# Side-chain changes in a minibinder against Streptococcus TrmB

The site on Streptococcus tRNA (guanosine(46)-N7)-methyltransferase TrmB mixes aromatic and aliphatic side chains with charged ones, spread over helices, strands and loops. A binder must cover the nonpolar surface while leaving polar groups satisfied by a partner or by water. All structures and binding outcomes described here were computed, and none was measured experimentally.

Target sequence: MRVRRRKGAKEHLENNPRYVILKPEEVKGHWQEVFGNDHPIHIEVGSGKGHFITGMAAKNPQINYIGIDIQVSVLSHALDKVLDSQLPNVKLMLADGSSLMHYFADGEIDLLYLNFSDPWPKKRHEKRRLTYKSFLDTYKKILPEKGEIHFKANFKLKLA

Starting binder sequence: QMTPEEREELLNQVPEDITAYIDKDSYIVIPYQDNDGEDQEDVVDSIEDLFDRLREILERLRQ

Folding the sequences together gives this model.
Amino acid sequence: MRVRRRKGAKEHLENNPRYVILKPEEVKGHWQEVFGNDHPIHIEVGSGKGHFITGMAAKNPQINYIGIDIQVSVLSHALDKVLDSQLPNVKLMLADGSSLMHYFADGEIDLLYLNFSDPWPKKRHEKRRLTYKSFLDTYKKILPEKGEIHFKANFKLKLA
Amino acid sequence: QMTPEEREELLNQVPEDITAYIDKDSYIVIPYQDNDGEDQEDVVDSIEDLFDRLREILERLRQ
Repeated sequence: MRVRRRKGAKEHLENNPRYVILKPEEVKGHWQEVFGNDHPIHIEVGSGKGHFITGMAAKNPQINYIGIDIQVSVLSHALDKVLDSQLPNVKLMLADGSSLMHYFADGEIDLLYLNFSDPWPKKRHEKRRLTYKSFLDTYKKILPEKGEIHFKANFKLKLA
Repeated sequence: QMTPEEREELLNQVPEDITAYIDKDSYIVIPYQDNDGEDQEDVVDSIEDLFDRLREILERLRQ
């Protein structure tokens, strides 16, 4: 049994292609095929170590979940939780939240969860307003009309 | 700058009748009723600013 380490985190992800989508740009528009069903697809941007997404996936086996984080070491811990639970309705991917249109077609995602611990773009210098609108524009594009963005508390943003 | 724990606690304090939505121009709009019963509409352009504005709204409503 391999002892988990930060230094081996990228190799850990690469060795588990059943759960980790290494080239998510190649999956755009085809996520139903990756899951092998037509269940709703929920994503968590900033999935962290996977406590939320694995808990939700266990409670809701008729929903597909994609955990998204930019940090390799963090996502490798989420992978351990998915492996421990053998959750068939979870996939993981490395991505920047600003790049989601590269990975998801228009309206392909049914619900978006945001993580409190992720620093949203904090650089408010020369391009921050465009970056913030770009994030919101991205979320609006991949979600359905009148879709929702849920924070893990009881608060949500509705698309108008 | 709020910690993740402070943000979660803040959102749990928001009354159920205060909601937010993203408008067609990608602004976040927060309609609420002030202590005088007047309808207000606060606008922010980022999720980071949303947390700061909700805190400010709650402070106003406590006065």

Residues numbered up to 63 belong to the binder, and those above 100 to the target. Each variant was built on, and compared with, the working design, meaning the best one up to that point.

## 1. V14A and D45E

Together, V14A and D45E were predicted to be deleterious and were not kept. In binder loops, V14 had rested against target F155 and D45 had formed a salt bridge with R129. The variant could not be placed reliably on the target, so neither the smaller side chain nor the longer acid could be singled out.

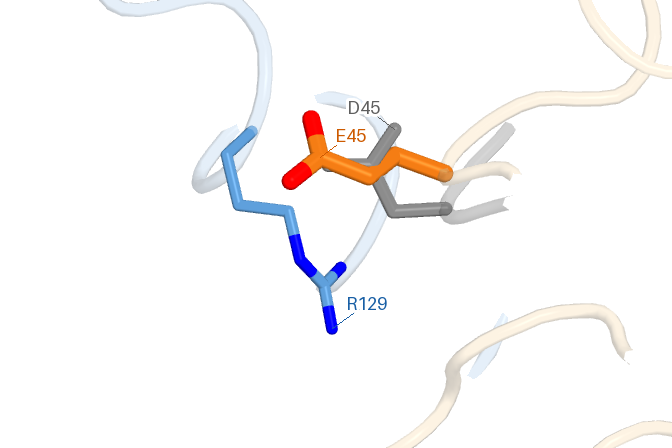
D45E is shown with target R129, with the old side chain in gray, the new in orange and target residues in blue. Here and below, any dashes link polar atoms that lie close in one sampled model; the description keeps to bonds found in a majority of the models.

## 2. R7Y and D52Y

With R7Y and D52Y, predicted affinity was higher, and both entered the working design. In helix 1, Y7 retained the arginine's contact with target F116 but lost its hydrogen bond to that residue's backbone. Position 52, in helix 2, had no consistent partner before or after. Elsewhere, E48 gained contact with W120, while P4 lost F116 and L11 lost F151 and A153. An aromatic ring may suit F116, but the two changes were not separated.

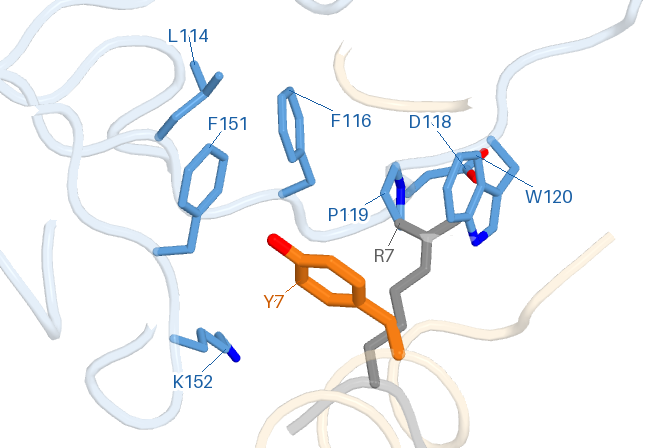
R7Y is shown with target residues including F116, W120, F151 and K152.

## 3. L11M and Y21W

The variant carrying L11M and Y21W ranked lower and was set aside. In helix 1, M11 kept the leucine's contact with target F155 and added K152. In strand 1, W21 kept the tyrosine's contact with K158 but lost A160. Either the more flexible methionine or the bulkier indole may have fitted less well.

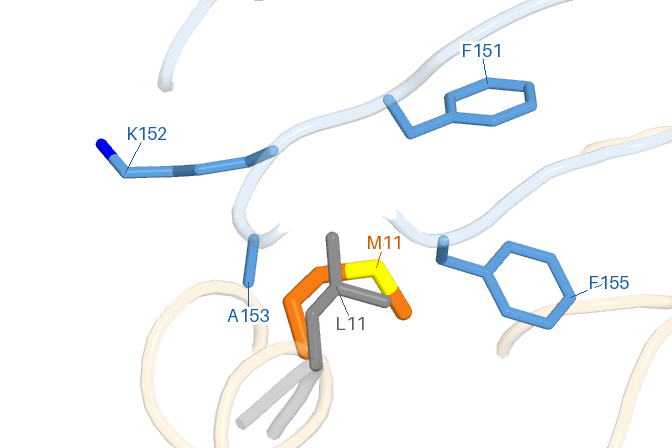
L11M is shown with target F151, K152, A153 and F155.

## 4. E48P

E48P was predicted to be neutral and was not adopted. Near the start of helix 2, the glutamate had touched target W120 and formed a salt bridge with R129. Proline contacted W120 and Y132, while binder D49 took over the salt bridge and S26 met K133. These gains may have offset the loss of the glutamate's interaction.

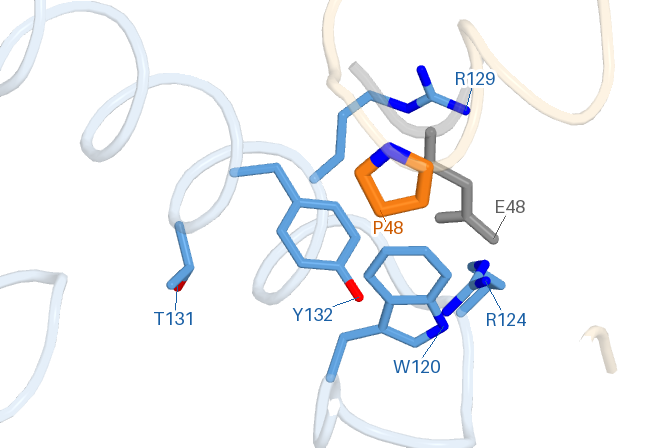
E48P is shown with target residues including W120, R129 and Y132.

## 5. V14I and K24Y

The predicted effect of V14I with K24Y was negative, and both were dropped. Each loop position kept its interaction, I14 touching target F155 and Y24 hydrogen bonding through its backbone to K140. However, L11 moved from F155 to N154, N12 hydrogen bonded to N154, and A20 met F155. This rearrangement may have been costly, though it could not be assigned to either change.

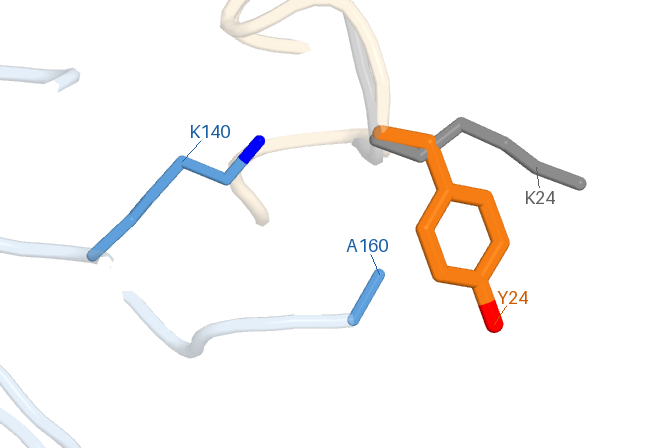
K24Y is shown with target K140 and A160.

## 6. I28F

I28F ranked far lower and was discarded. The isoleucine, in strand 2, had nestled against target L136 and L157, whereas the phenylalanine variant gave no dependable bound structure. A large, flat ring probably could not reproduce the fit of a branched side chain against these leucines.

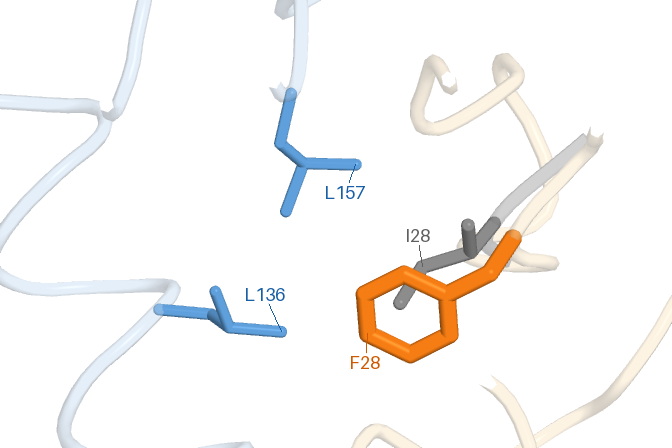
I28F is shown with target L136 and L157.

## 7. L11W and E48S

Predicted affinity was much lower with L11W and E48S, and neither was retained. L11 had contacted target F155, and E48 had engaged W120 and R129. The new binding arrangement was too uncertain to interpret. Crowding by tryptophan and loss of the glutamate's contacts were both possible causes.

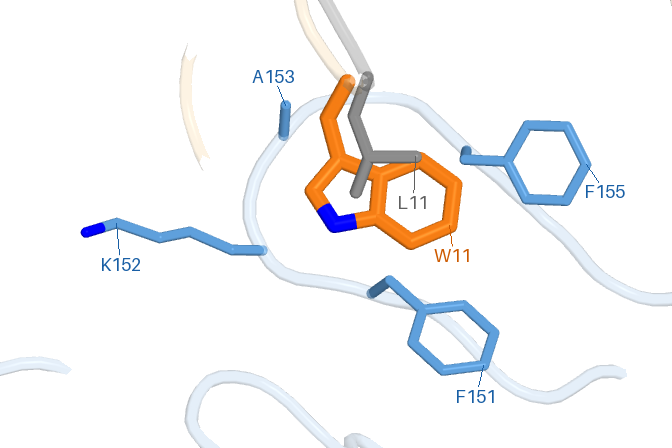
L11W is shown with target F151, K152, A153 and F155.

## 8. A20W

A20W was predicted to be strongly deleterious and was rejected. In strand 1, A20 had formed a backbone hydrogen bond with the backbone of target K158. No reliable complex emerged with tryptophan, suggesting that there was little room for bulk where the two strands paired.

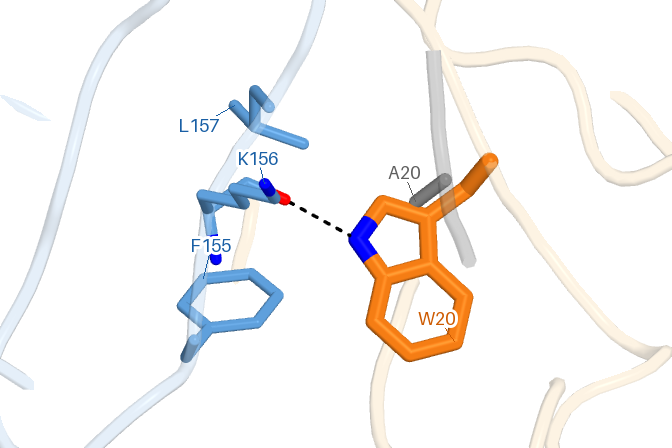
A20W is shown with target F155, K156 and L157.

## 9. I22L and D23T

Combining I22L with D23T had a positive predicted effect, and both were carried forward. In strand 1, L22 preserved the isoleucine's contacts with target K140, L157 and L159 and its backbone hydrogen bonds with K158 and A160, while also reaching L136. T23 kept the aspartate's backbone hydrogen bond to K140.

Elsewhere, Q1 hydrogen bonded to the W120 backbone, T19 met K158 and A20 met F155, while Y21 lost A160. Leucine may have filled the nonpolar patch better, and threonine generally suits strands, but their contributions were not isolated.

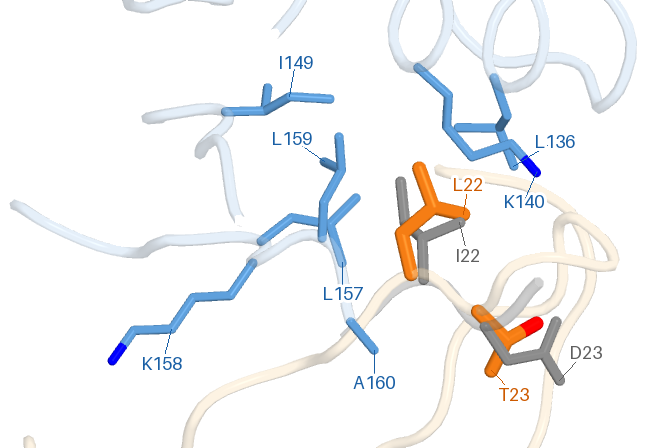
I22L and D23T are shown with target residues including L136, K140, L157, K158 and L159.

## 10. I28A

For I28A, predicted affinity was far lower, and the isoleucine stayed. Alanine removed most of the side chain that had contacted target L136 and L157, and the complex could not be modelled with confidence. Since phenylalanine had also fared badly, this position appeared to need a particular size and shape.

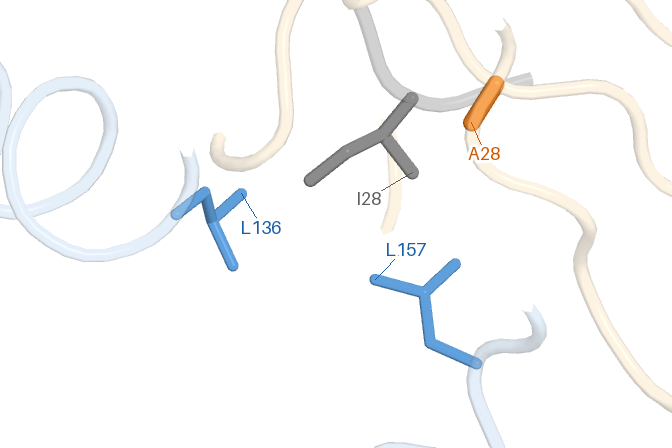
I28A is shown with target L136 and L157.

## 11. D45W

D45W ranked about level with the working design and was not taken up. By now the loop aspartate only grazed target K133 and L136, and tryptophan only grazed L136. Binder Q1 and M2 lost their interactions with W120. Position 45 seemed too peripheral for a large ring to help.

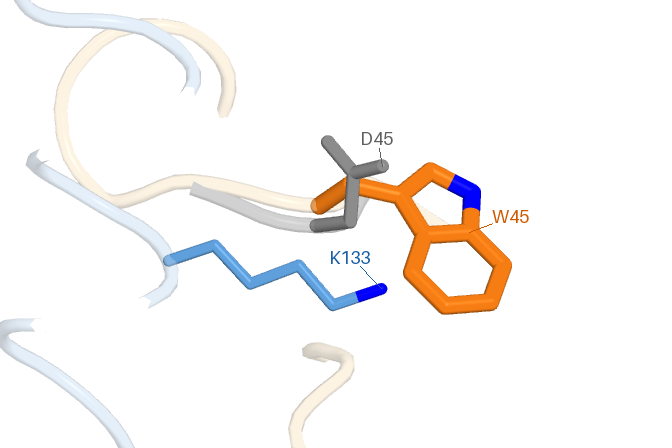
D45W is shown with target K133.

## 12. Y52I

The predicted effect of Y52I was negligible, so tyrosine remained. In this background Y52 lay against target W120, and isoleucine did likewise. Binder D45 and D49 gained salt bridges with R129, while Q1 lost its hydrogen bond to W120. An aromatic ring was apparently not essential at position 52.

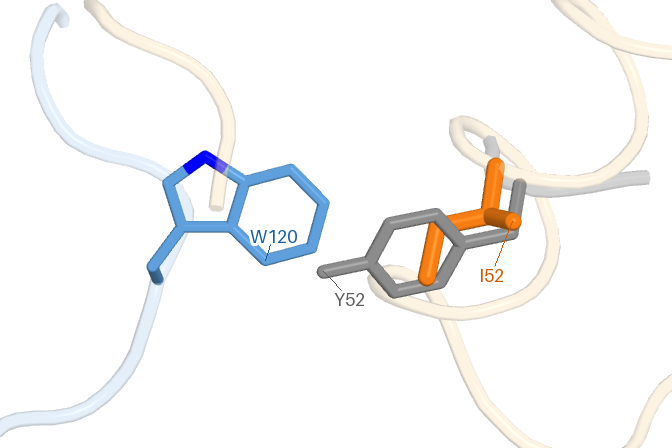
Y52I is shown with target W120.

## 13. L11V

L11V was predicted to be highly deleterious and was not kept. Valine touched target K152 and F155, just as leucine had. Elsewhere, N12 hydrogen bonded to N154 and E48 formed a salt bridge with R129, while Y52 lost W120. These contacts did not explain so large a drop, though the shorter side chain may have filled the space poorly.

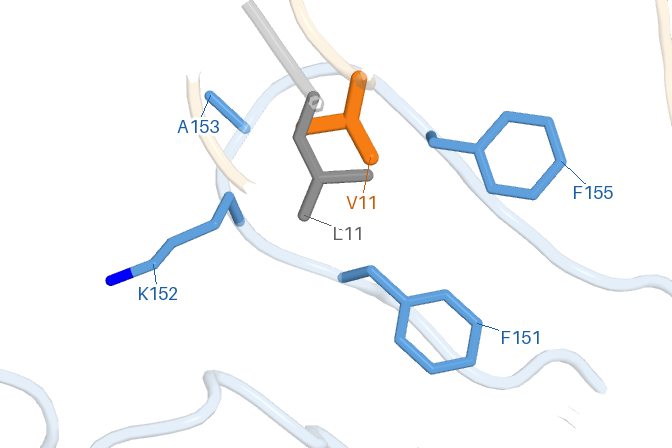
L11V is shown with target F151, K152, A153 and F155.

## 14. L11W

On its own, L11W ranked much lower and was discarded. Leucine had contacted target K152 and F155, but with tryptophan the binder's placement was uncertain. This change could therefore have accounted for variant 7 without E48S. With both smaller and larger replacements disfavored, leucine's shape seemed to matter.

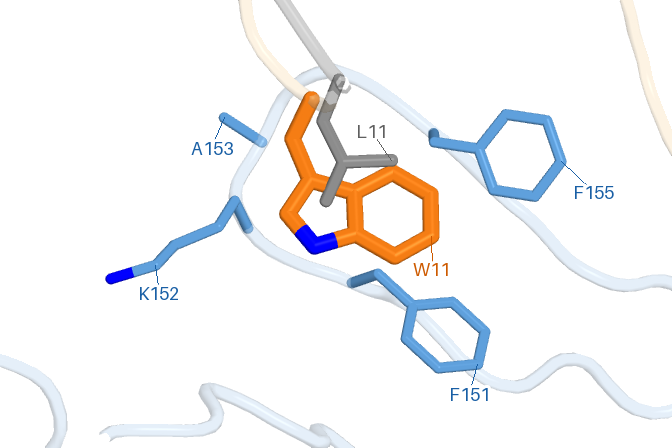
L11W is shown with target F151, K152, A153 and F155.

## 15. E48P

Applied to the current working design, E48P was predicted to be beneficial and was adopted. The glutamate had only brushed target T131 and Y132, whereas proline sat against W120 and Y132. Binder M2 and Y52 lost contact with W120. Proline suits the first turn of a helix and offers a nonpolar ring to aromatic neighbors. Unlike in variant 4, the glutamate had no salt bridge to give up, which may explain the different outcome.

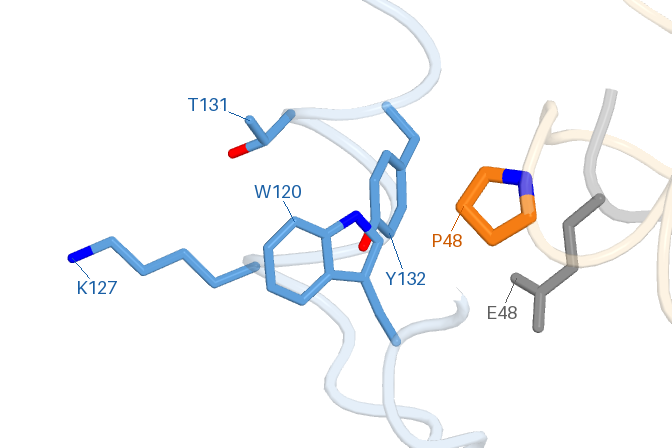
E48P is shown with target W120, K127, T131 and Y132.

## 16. Y27E

Y27E left predicted affinity essentially unchanged and was not retained. The strand 2 tyrosine had only skimmed target K133, and glutamate found no lasting partner despite its complementary charge. Binder S26 lost its backbone hydrogen bond to K133. Side chain 27 appeared to contribute little to the interface.

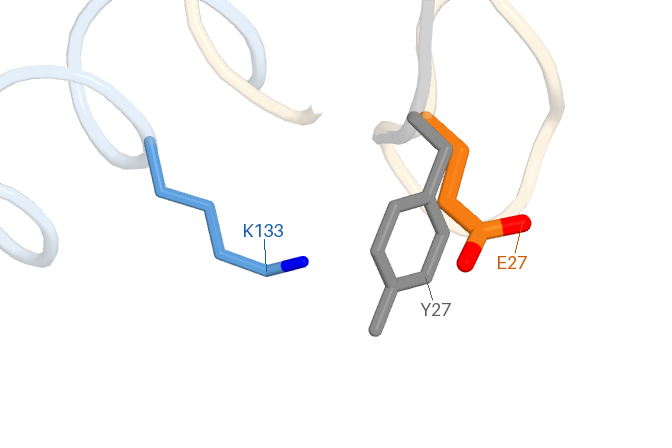
Y27E is shown with target K133.

## The final design and what the predictions favor

The best design was variant 15, carrying R7Y, I22L, D23T, E48P and D52Y. It ranked far higher than the starting binder, and its interface was predicted with confidence.

Final binder sequence: QMTPEEYEELLNQVPEDITAYLTKDSYIVIPYQDNDGEDQEDVVDSIPDLFYRLREILERLRQ

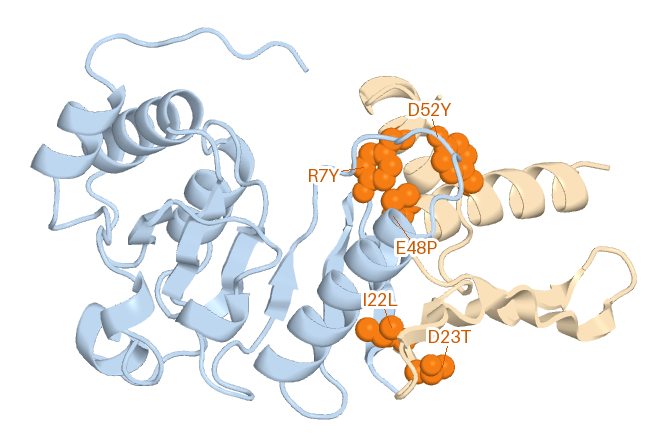
The whole final complex is shown with the target in pale blue, the binder in pale orange and side chains that differ from the start as orange spheres.

The predictions favor closely fitted aliphatic side chains at the center of the interface: leucine at binder position 11 against target K152 and F155, and isoleucine at 28 against L136 and L157. Binder V14, L50 and L54 also surround F155, while I47 and F51 cover F151, although only V14 among these was varied.

They also favor a binder strand paired with the target backbone at K156, K158 and A160, with a small residue at position 20. Leucine at 22 and threonine at 23 were favored as a pair, as were tyrosines at 7 and 52. Proline at 48 suited W120 and Y132, with a predicted gain where it displaced no salt bridge.

Positions 27, 45 and 52 tolerated the single changes tried, and extra salt bridges to R129 did not by themselves signal higher predicted affinity. The changes to avoid are added bulk at 20 and side chains either larger or smaller than leucine at 11 and isoleucine at 28.